# A nanobody against a family 2 glycosyl transferase

A phenylalanine on a loop stands out in this site on a family 2 glycosyl transferase from Pseudomonadota. A proline follows it, and nearby helices present histidine, arginine, lysine and aliphatic side chains. The binder is a 115-residue nanobody. Every structure and binding outcome here comes from computation, and nothing has been measured.

Target sequence: MISGSLVLFHNDPSIFGQAITSFLEGCDGVLYIVDNSEYQSHHELFENSRVKYTFLGCNIGFGAAHNYAIHRLFPISDIHLILNPDVRFKPDVLPFLSKKMEAELDIGAMMPKVLYPNGELQYLCKLLPSPATLFFRRFIPISYFQNIINRRYELHALSEEHSAEIPSISGCFMLARTSIALKIGGFDTRYFMYMEDVDLVRRIGDHARILYEPYVFVEHGYAKGSYKNRALLIIHLKSAIKYFNKWGWFYDPIRILRNKKVIRLMHKL

Starting nanobody: EVQLVESGGGLVQTGDSLRLSCAASGSVSSIDIMAWFRQAPGKQRELVARVTSLGFTFYADFAKVRFTISRDTAKQTVYLQMSSLRPEDTAVYYCAVSYRRKPYWGQGTQVTVSS

This is the structural model for those sequences.
């Protein structure tokens, strides 16, 4: 059984309605909608028998909101979709991905190809970050070196024709094995926003494979000025500091090992 | 295969404490998730508490204050310490585990709380 969770925070009902419809058409499972908004969101699909809407009335953070659903899944769900409200996809995407996870029990998390609405690829498969990739590239004044670091970090050479094990995938559309997500306690709620998906995927990777599956795709909307918003930048920096305090600023052998593995794979392609 | 044996149920009075145990047997090397569910007459089965092999716990809202889940990894046994029992806690309590990514259920143990 596939379940899903979708976190709302002041989202446009016409946008998140497409995500709900995509889930409901793609599987027979239940979608848990957790509303972090100050005021209740409205949509006709909240009355659907396979949609479980919960209004929290306050923003508890992205990971904590998904945890509200995740902690309630055992034993009902085998595979859980973490889904952003601005994602849409065709009905064949979830069956394709879930069949692969059912056939290969060592897969712990999976992400498909992610496109912008204009059809261009979003580079959401990433290396595990280092302080250099998150902090110090912003202080490098030469765009040439910034471009080299970004292209490597974002795995721009990754094949669009073959599955690959990768160290980090995005929480915008992520299938996770429910038993592993529960075993590791779900999202670490010390992250209010940003880095929580990086941390979750890293911890899943201790127990199972993290797979990129380019044979199907989803559409995910454009980032709307998040880098220009000072409040969101501060939240991101705080989360990055928490991440490196947890995993190490200067010594992180798991990052080195997993990043080298995927870099070697890309050189062979 | 995993076999689950619950014990510790019975008839108690309001305000009493009761300790449930569930032992997992068979050729099991590790169990990722151990949990307690309950089903009152005419109600759906609901989660009470869960503990993982990494020590993460989760409690249903009704259980957060009064119930404590624990496990003995060496014995592959999960416990539910229930205190300040109320008549509404009357139910069949089921042990459940996740082993090799599959759920297994016990037969259940009756807990009855009299006024």
């Amino acid at each position: 059984m596939i379940s899903g969770s979708l976190v709302l925070f002041h989202n446009d009902p016409s946008i998140f309605g497409q995500a709900i419809t995509s889930f409901l058409e793609g599987c027979d499972g239940v979608l848990y909608i957790v509303d972090n908004s100050e005021y209740q969101s409205h949509h006709e699909l909240f009355e659907n028998s396979r949609v479980k809407y919960t209004f929290l009335g306050c923003n508890i953070g992205f990971g904590a909101a998904h945890n509200y659903a995740i902690h309630r899944l055992f034993p009902i769900s085998d595979i859980h979709l973490i889904l952003n409200p601005d994602v849409r996809f065709k009905p064949d995407v979830l069956p394709f991905l879930s069949k692969k996870m059912e056939a290969e029990l060592d897969i712990g998390a999976m992400m498909p190809k992610v496109l912008y609405p204009n059809g261009e690829l979003q580079y959401l498969c990433k290396l595990l970050p280092s302080p250099a990739t998150l902090f110090f590239r912003r202080f490098i004044p030469i765009s040439y070196f910034q471009n080299i670091i970004n292209r490597r970090y974002e795995l721009h050479a990754l094949s669009e024709e073959h599955s690959a094990e990768i160290p980090s995938i995005s929480g915008c559309f992520m299938l996770a094995r429910t038993s592993i997500a529960l075993k590791i306690g779900g999202f670490d709620t010390r992250y209010f926003m940003y880095m929580e998906d990086v941390d979750l995927v890293r911890r899943i990777g201790d127990h199972a494979r993290i797979l990129y599956e380019p044979y199907v795709f989803v559409e995910h909307g454009y980032a709307k000025g998040s880098y220009k918003n000072r409040a969101l930048l501060i939240i991101h920096l705080k989360s990055a500091i928490k991440y490196f305090n947890k995993w190490g600023w200067f010594y992180d052998p798991i990052r080195i090992l997993r990043n080298k593995k995927v870099i070697r794979l890309m050189h062979k392609l | 295969e995993v076999q689950l044996v619950e014990s510790g149920g019975g008839l108690v009075q309001t305000g009493d404490s009761l300790r449930l145990s569930c032992a997992a047997s068979g050729s099991v090397s590790s169990i990722d998730i151990m949990a307690w569910f309950r089903q009152a007459p005419g109600k759906q089965r609901e989660l009470v508490a869960r503990v993982t092999s990494l020590g993460f716990t989760f409690y249903a809202d009704f259980a957060k204050v009064r119930f404590t889940i624990s496990r003995d990894t060496a014995k592959q046994t999960v416990y539910l310490q229930m205190s300040s029992l109320r008549p509404e806690d009357t139910a069949v309590y089921y042990c459940a585990v996740s082993y090799r990514r599959k759920p297994y259920w016990g037969q259940g143990t009756q807990v009855t709380v009299s006024s």

Numbering runs sequentially along each chain and follows no antibody scheme. At the start, the target's Phe74 is surrounded by the binder's Ile33, Ala35, Phe37, Ala96, Ser98 and Pro103. The binder's CDR2 reaches from the target's His71 to Lys183, Ile184 and Gly185, while Asp32 in CDR1 forms a salt bridge with Lys183. In each round, a script makes substitutions in the incumbent, the best design so far.

## The surface from His71 to Lys183

Round 1 makes R50Y + S98Y, and the modelled interaction gets stronger. In CDR2, Arg50 lay against the target's His71 and hydrogen-bonded to it, backbone included. Tyr50 keeps a hydrogen bond to His71 and also meets Phe74. In CDR3, Tyr98 retains serine's contact with Phe74 and extends to the target's Ile76, packing there and hydrogen-bonding to its backbone. Both tyrosines plausibly suit a site offering nonpolar surface beside polar groups, though their contributions cannot be separated. The pair is carried forward.

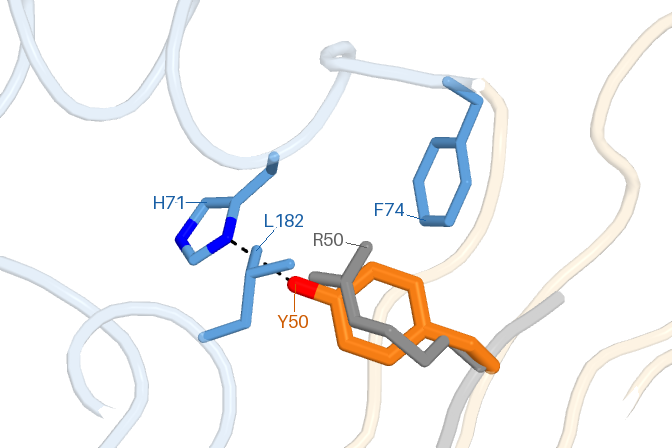
R50Y beside the target's His71, Phe74 and Leu182, with the old side chain gray, the new one orange and target residues blue. Each close-up shows one of several predicted models, with close polar atoms joined by dashes; the discussion ignores those that don't recur across predictions.

Round 2, D32W + F56I, is predicted to be severely damaging. Trp32 spreads over the target's Ser179, Ile180 and Lys183 but cannot form aspartate's salt bridge. In CDR2, Ile56 keeps the contact with the target's Gly185 and trades His71 for Ile184. The lost charge pair, the lost ring or both may outweigh the added packing.

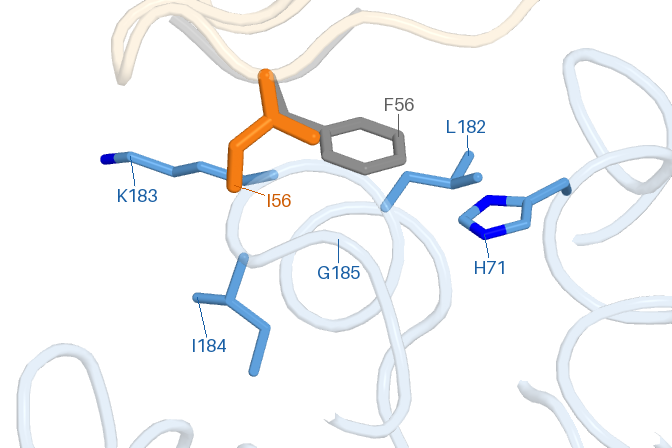
F56I with the target's His71 and the stretch from Leu182 to Gly185.

Round 3 brings S53D + F58W, both in CDR2, and the pair is predicted to be tolerated, with no clear gain. Ser53 only grazed the target's Lys183, whereas Asp53 forms a salt bridge with it. Trp58 covers the same target residues as phenylalanine, His71 and Arg72. A further acid may add little to a lysine already paired with the binder's Asp32. The incumbent stays.

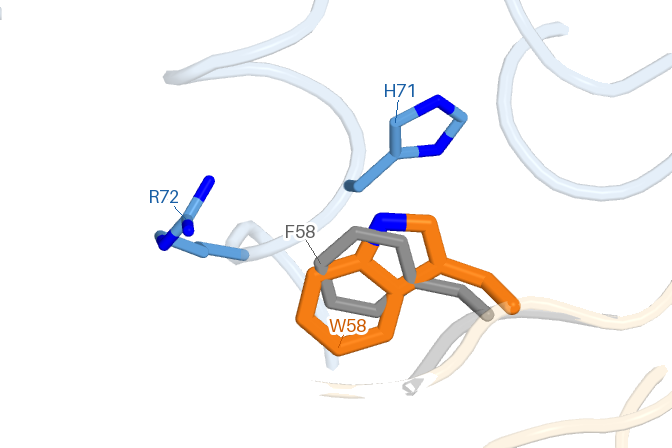
F58W next to the target's His71 and Arg72.

In round 4, Y50G + R101Y underperforms in silico. Glycine gives up the binder's hydrogen bond to His71 and its packing against Phe74. In CDR3, Tyr101 rests on the target's Leu105 and Arg177, removing arginine's like-charge approach to Arg177 but also its salt bridge with the target's Asp78. Either loss could account for the decline.

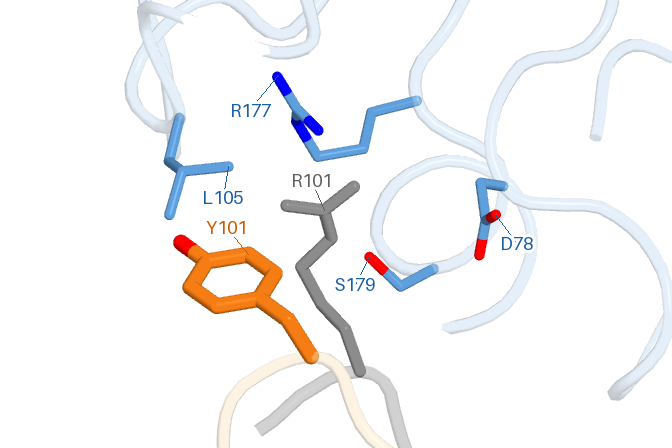
R101Y among the target's Asp78, Leu105, Arg177 and Ser179.

Round 5 introduces I33L + F56Y and leaves the modelled interaction about as strong as before. In CDR1, Leu33 keeps isoleucine's contact with the target's Leu182 and adds Phe74. Tyr56 moves from His71 to Ile184 while staying on Gly185. Isoleucine made the same exchange in round 2, so that shift alone seems unlikely to explain the earlier drop. Neither substitution is kept.

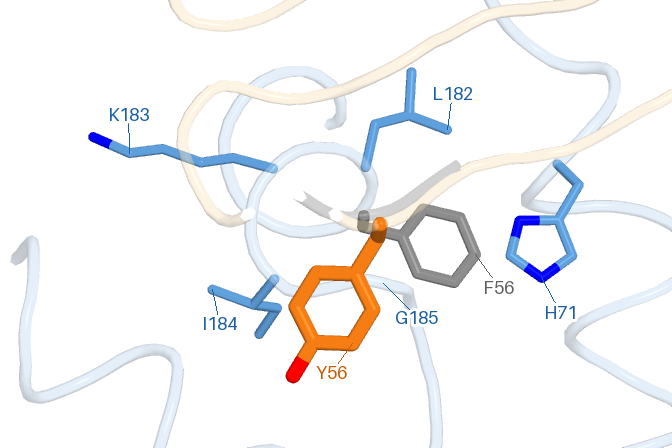
F56Y near the target's His71, Lys183, Ile184 and Gly185.

With Y50P alone, round 6 yields a binder far less likely to bind, by the model. Proline makes no lasting contact with the target, so the tyrosine's links to His71 and Phe74 disappear, and the binder's Phe56 also leaves His71. This isolates position 50 as important. The fall is steeper than with the glycine-containing pair, perhaps because proline also distorts the local backbone.

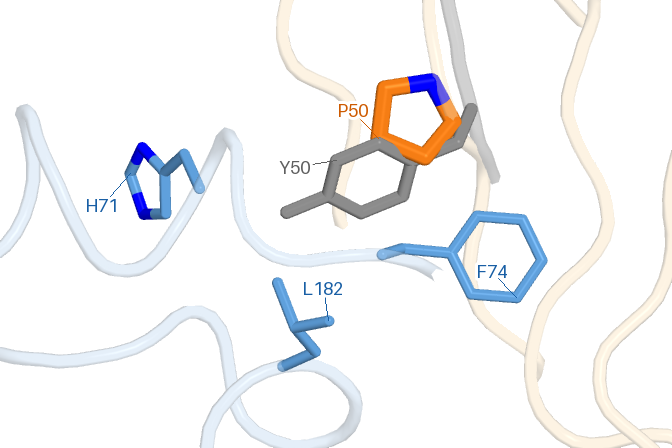
Y50P facing the target's His71, Phe74 and Leu182.

Round 7 combines Y50R + L54H + F56Y, which underperforms badly in silico. The model cannot place this variant reliably, so its contacts offer no explanation. It replaces the binder residues that met His71 and Phe74 (Tyr50), Lys183 and Ile184 (Leu54), and His71 and Gly185 (Phe56). Altering so much of CDR2 may remove too much support at once.

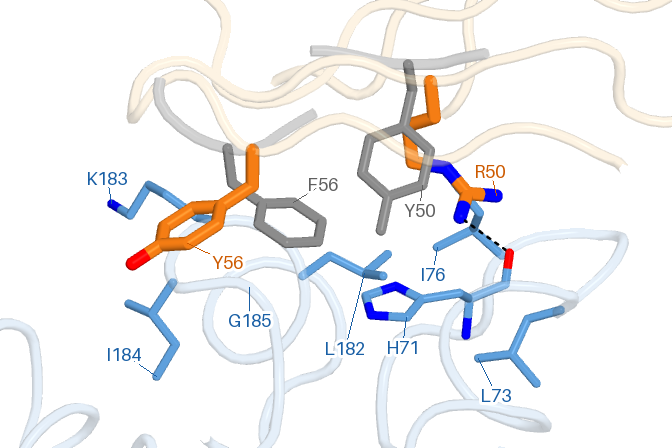
Y50R + F56Y with target residues including His71, Ile76, Leu182 and Ile184.

## The Phe74–Pro75 loop

Round 8 makes the single CDR3 substitution P103T, which is predicted to be advantageous. Pro103 had no consistent target contact in the incumbent, whereas Thr103 packs against Phe74 and Pro75. The binder's Ala96 regains Phe74, framework Trp105 regains Pro75, and Arg101 no longer crowds the target's Arg177. A branched side chain with a freer backbone may let CDR3 settle around the target loop. This design becomes the incumbent.

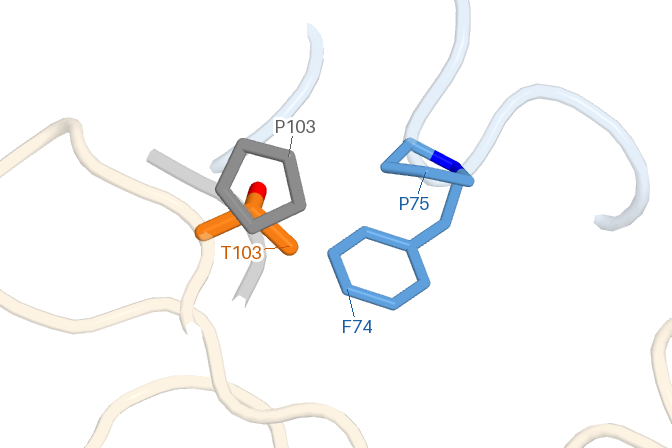
P103T beside the target's Phe74 and Pro75.

## The backbone and side chain of Lys183

After T52L in round 9, the modelled interaction is much weaker. Thr52 in CDR2 packed against the target's Lys183 and hydrogen-bonded to its backbone. The variant docks differently, with Leu52 against the target's Gly17, Gln18 and Phe46. Leucine is larger and has no hydroxyl, so it probably neither fits the original spot nor replaces the bond.

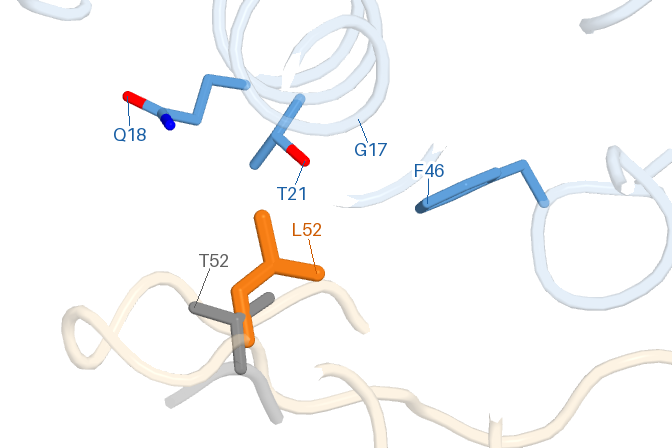
T52L with the target's Gly17, Gln18, Thr21 and Phe46, with the old binder laid onto the new pose.

Round 10, T52W + V97M, is also far less likely to bind, by the model, and no dependable pose emerges. Val97 in CDR3 had no regular target contact, and methionine's effect is unknown. Trp52 removes the hydroxyl beside Lys183 and adds still more bulk than leucine, which makes it the likelier cause.

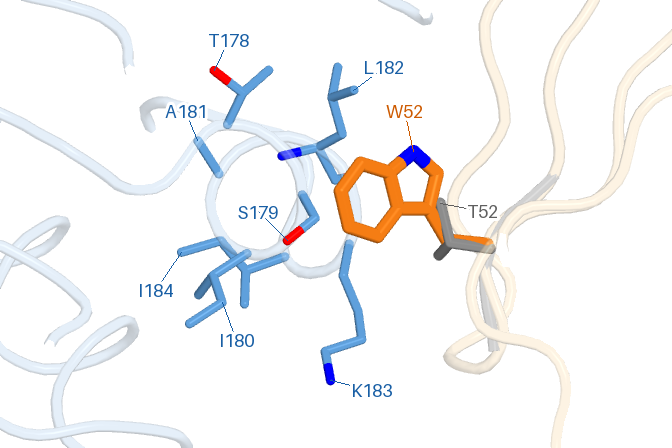
T52W beside the target's Thr178 to Ile184, with the variant laid onto the earlier design's pose.

Round 11 applies D32E + T52S + T103V and outperforms the incumbent in silico. Glu32 preserves the salt bridge with the target's Lys183, and Ser52 preserves both the packing and the backbone hydrogen bond there. Val103 sits on Phe74 and Pro75 as threonine did, suggesting that this position needs no hydroxyl. The binder's Tyr50 gains a hydrogen bond to the backbone of the target's Leu182. The improvement cannot be assigned to any one substitution, and all three are carried forward.

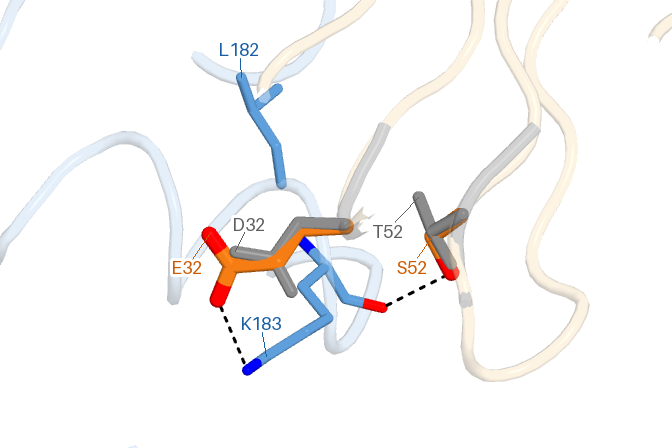
T52S + D32E with the target's Leu182 and Lys183.

## The charged rim and the Phe74 pocket

Round 12 tries L54D + Y98K + R101W, and the modelled interaction weakens sharply. Asp54 forms a salt bridge with the target's Lys183 but loses leucine's contact with Ile184. Lys98 still touches Phe74, leaves Ser179, hydrogen-bonds to the backbone of Ser77 and pairs with Asp78. Trp101 lies on the target's Asp78, Leu105 and Arg177, ending the like-charge approach.

Elsewhere, the binder's Tyr50 loses its bond to Leu182, and its Phe58 and Asp61 both lose the target's Arg72. The new charge pairs may be too exposed to water to repay these losses.

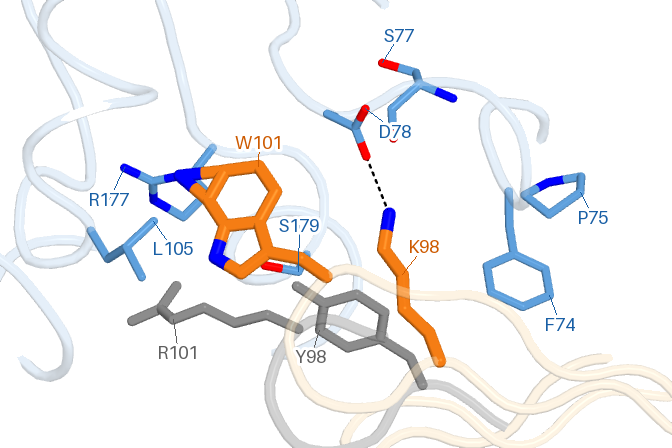
Y98K + R101W with target residues including Phe74, Ser77, Asp78, Leu105 and Arg177.

In round 13, Y50R + F56Y is predicted to be highly damaging. Arg50 still packs on the target's His71 and Leu182, but a bond to the His71 backbone replaces tyrosine's hydrogen bonds. Tyr56 again trades His71 for Ile184. The pose shifts, taking the binder's Ile33 and Ala35 off Phe74 and its Phe37 off Pro75. Since F56Y was tolerated alongside I33L, arginine is the likelier cause, although it is not tested alone.

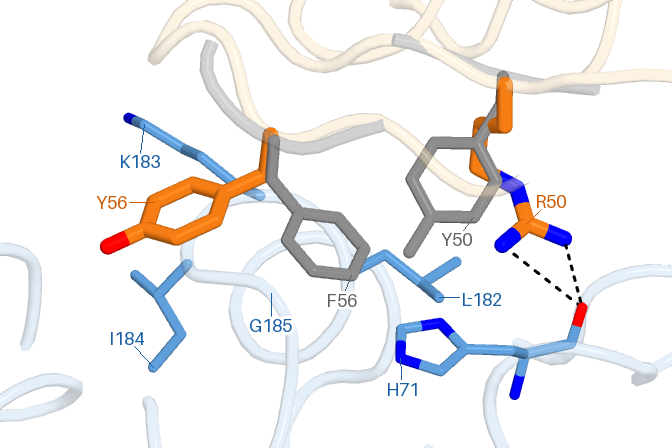
Y50R + F56Y with the target's His71 and Leu182 through Gly185.

Round 14 makes A96V in CDR3, and the variant performs on a par with the incumbent in silico. Valine touches the target's Phe74 just as alanine did, while the binder's Trp105 loses Pro75. The extra bulk appears to fit without reaching another partner, and Ala96 stays.

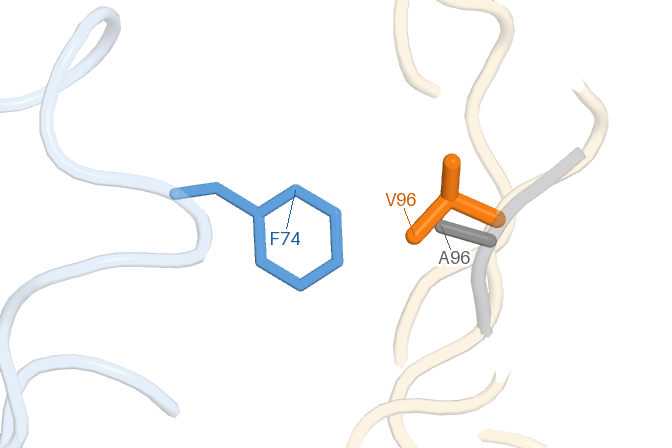
A96V next to the target's Phe74.

## What the target wants

The best design comes from round 11 and carries D32E + R50Y + T52S + S98Y + P103V relative to the start. Its interface is confidently modelled, and it is predicted to be far more likely to bind than the starting nanobody.

Best design: EVQLVESGGGLVQTGDSLRLSCAASGSVSSIEIMAWFRQAPGKQRELVAYVSSLGFTFYADFAKVRFTISRDTAKQTVYLQMSSLRPEDTAVYYCAVYYRRKVYWGQGTQVTVSS

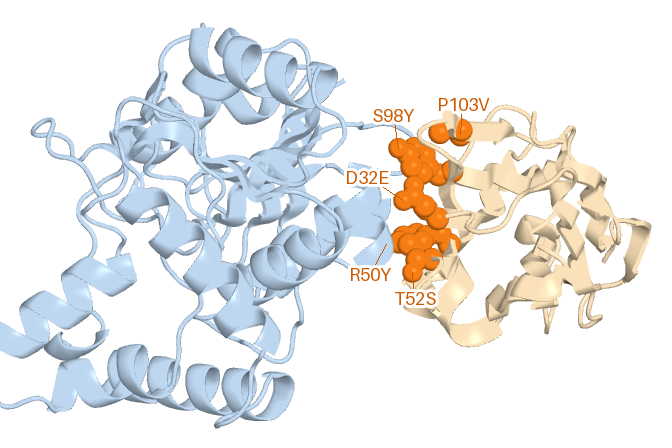
The whole final complex, with the target pale blue, the binder pale orange and the side chains that differ from the start as orange spheres.

The predictions favor a largely nonpolar enclosure for the target's Phe74 and Pro75, built from the binder's Ile33, Ala35, Phe37, Ala96, Tyr98 and Trp105, with a small branched residue at 103. They favor tyrosine at binder position 50, linking the target's His71 to the Leu182 backbone, and serine or threonine at 52 for the Lys183 backbone. The best design also keeps an acid at 32 for Lys183, leucine at 54 against Ile184, aromatic rings at 56 and 58 by His71, and Asp61 paired with the target's Arg72.

The clearest things to avoid in the binder are proline at 50 and a bulky residue without a hydroxyl at 52. Glycine or arginine at 50 and loss of the acid at 32 also look unfavorable, though the evidence comes from combined substitutions. Variants that add salt bridges at 53, 54 or 98 bring no predicted gain, so the model gives no reason to trade established packing for them.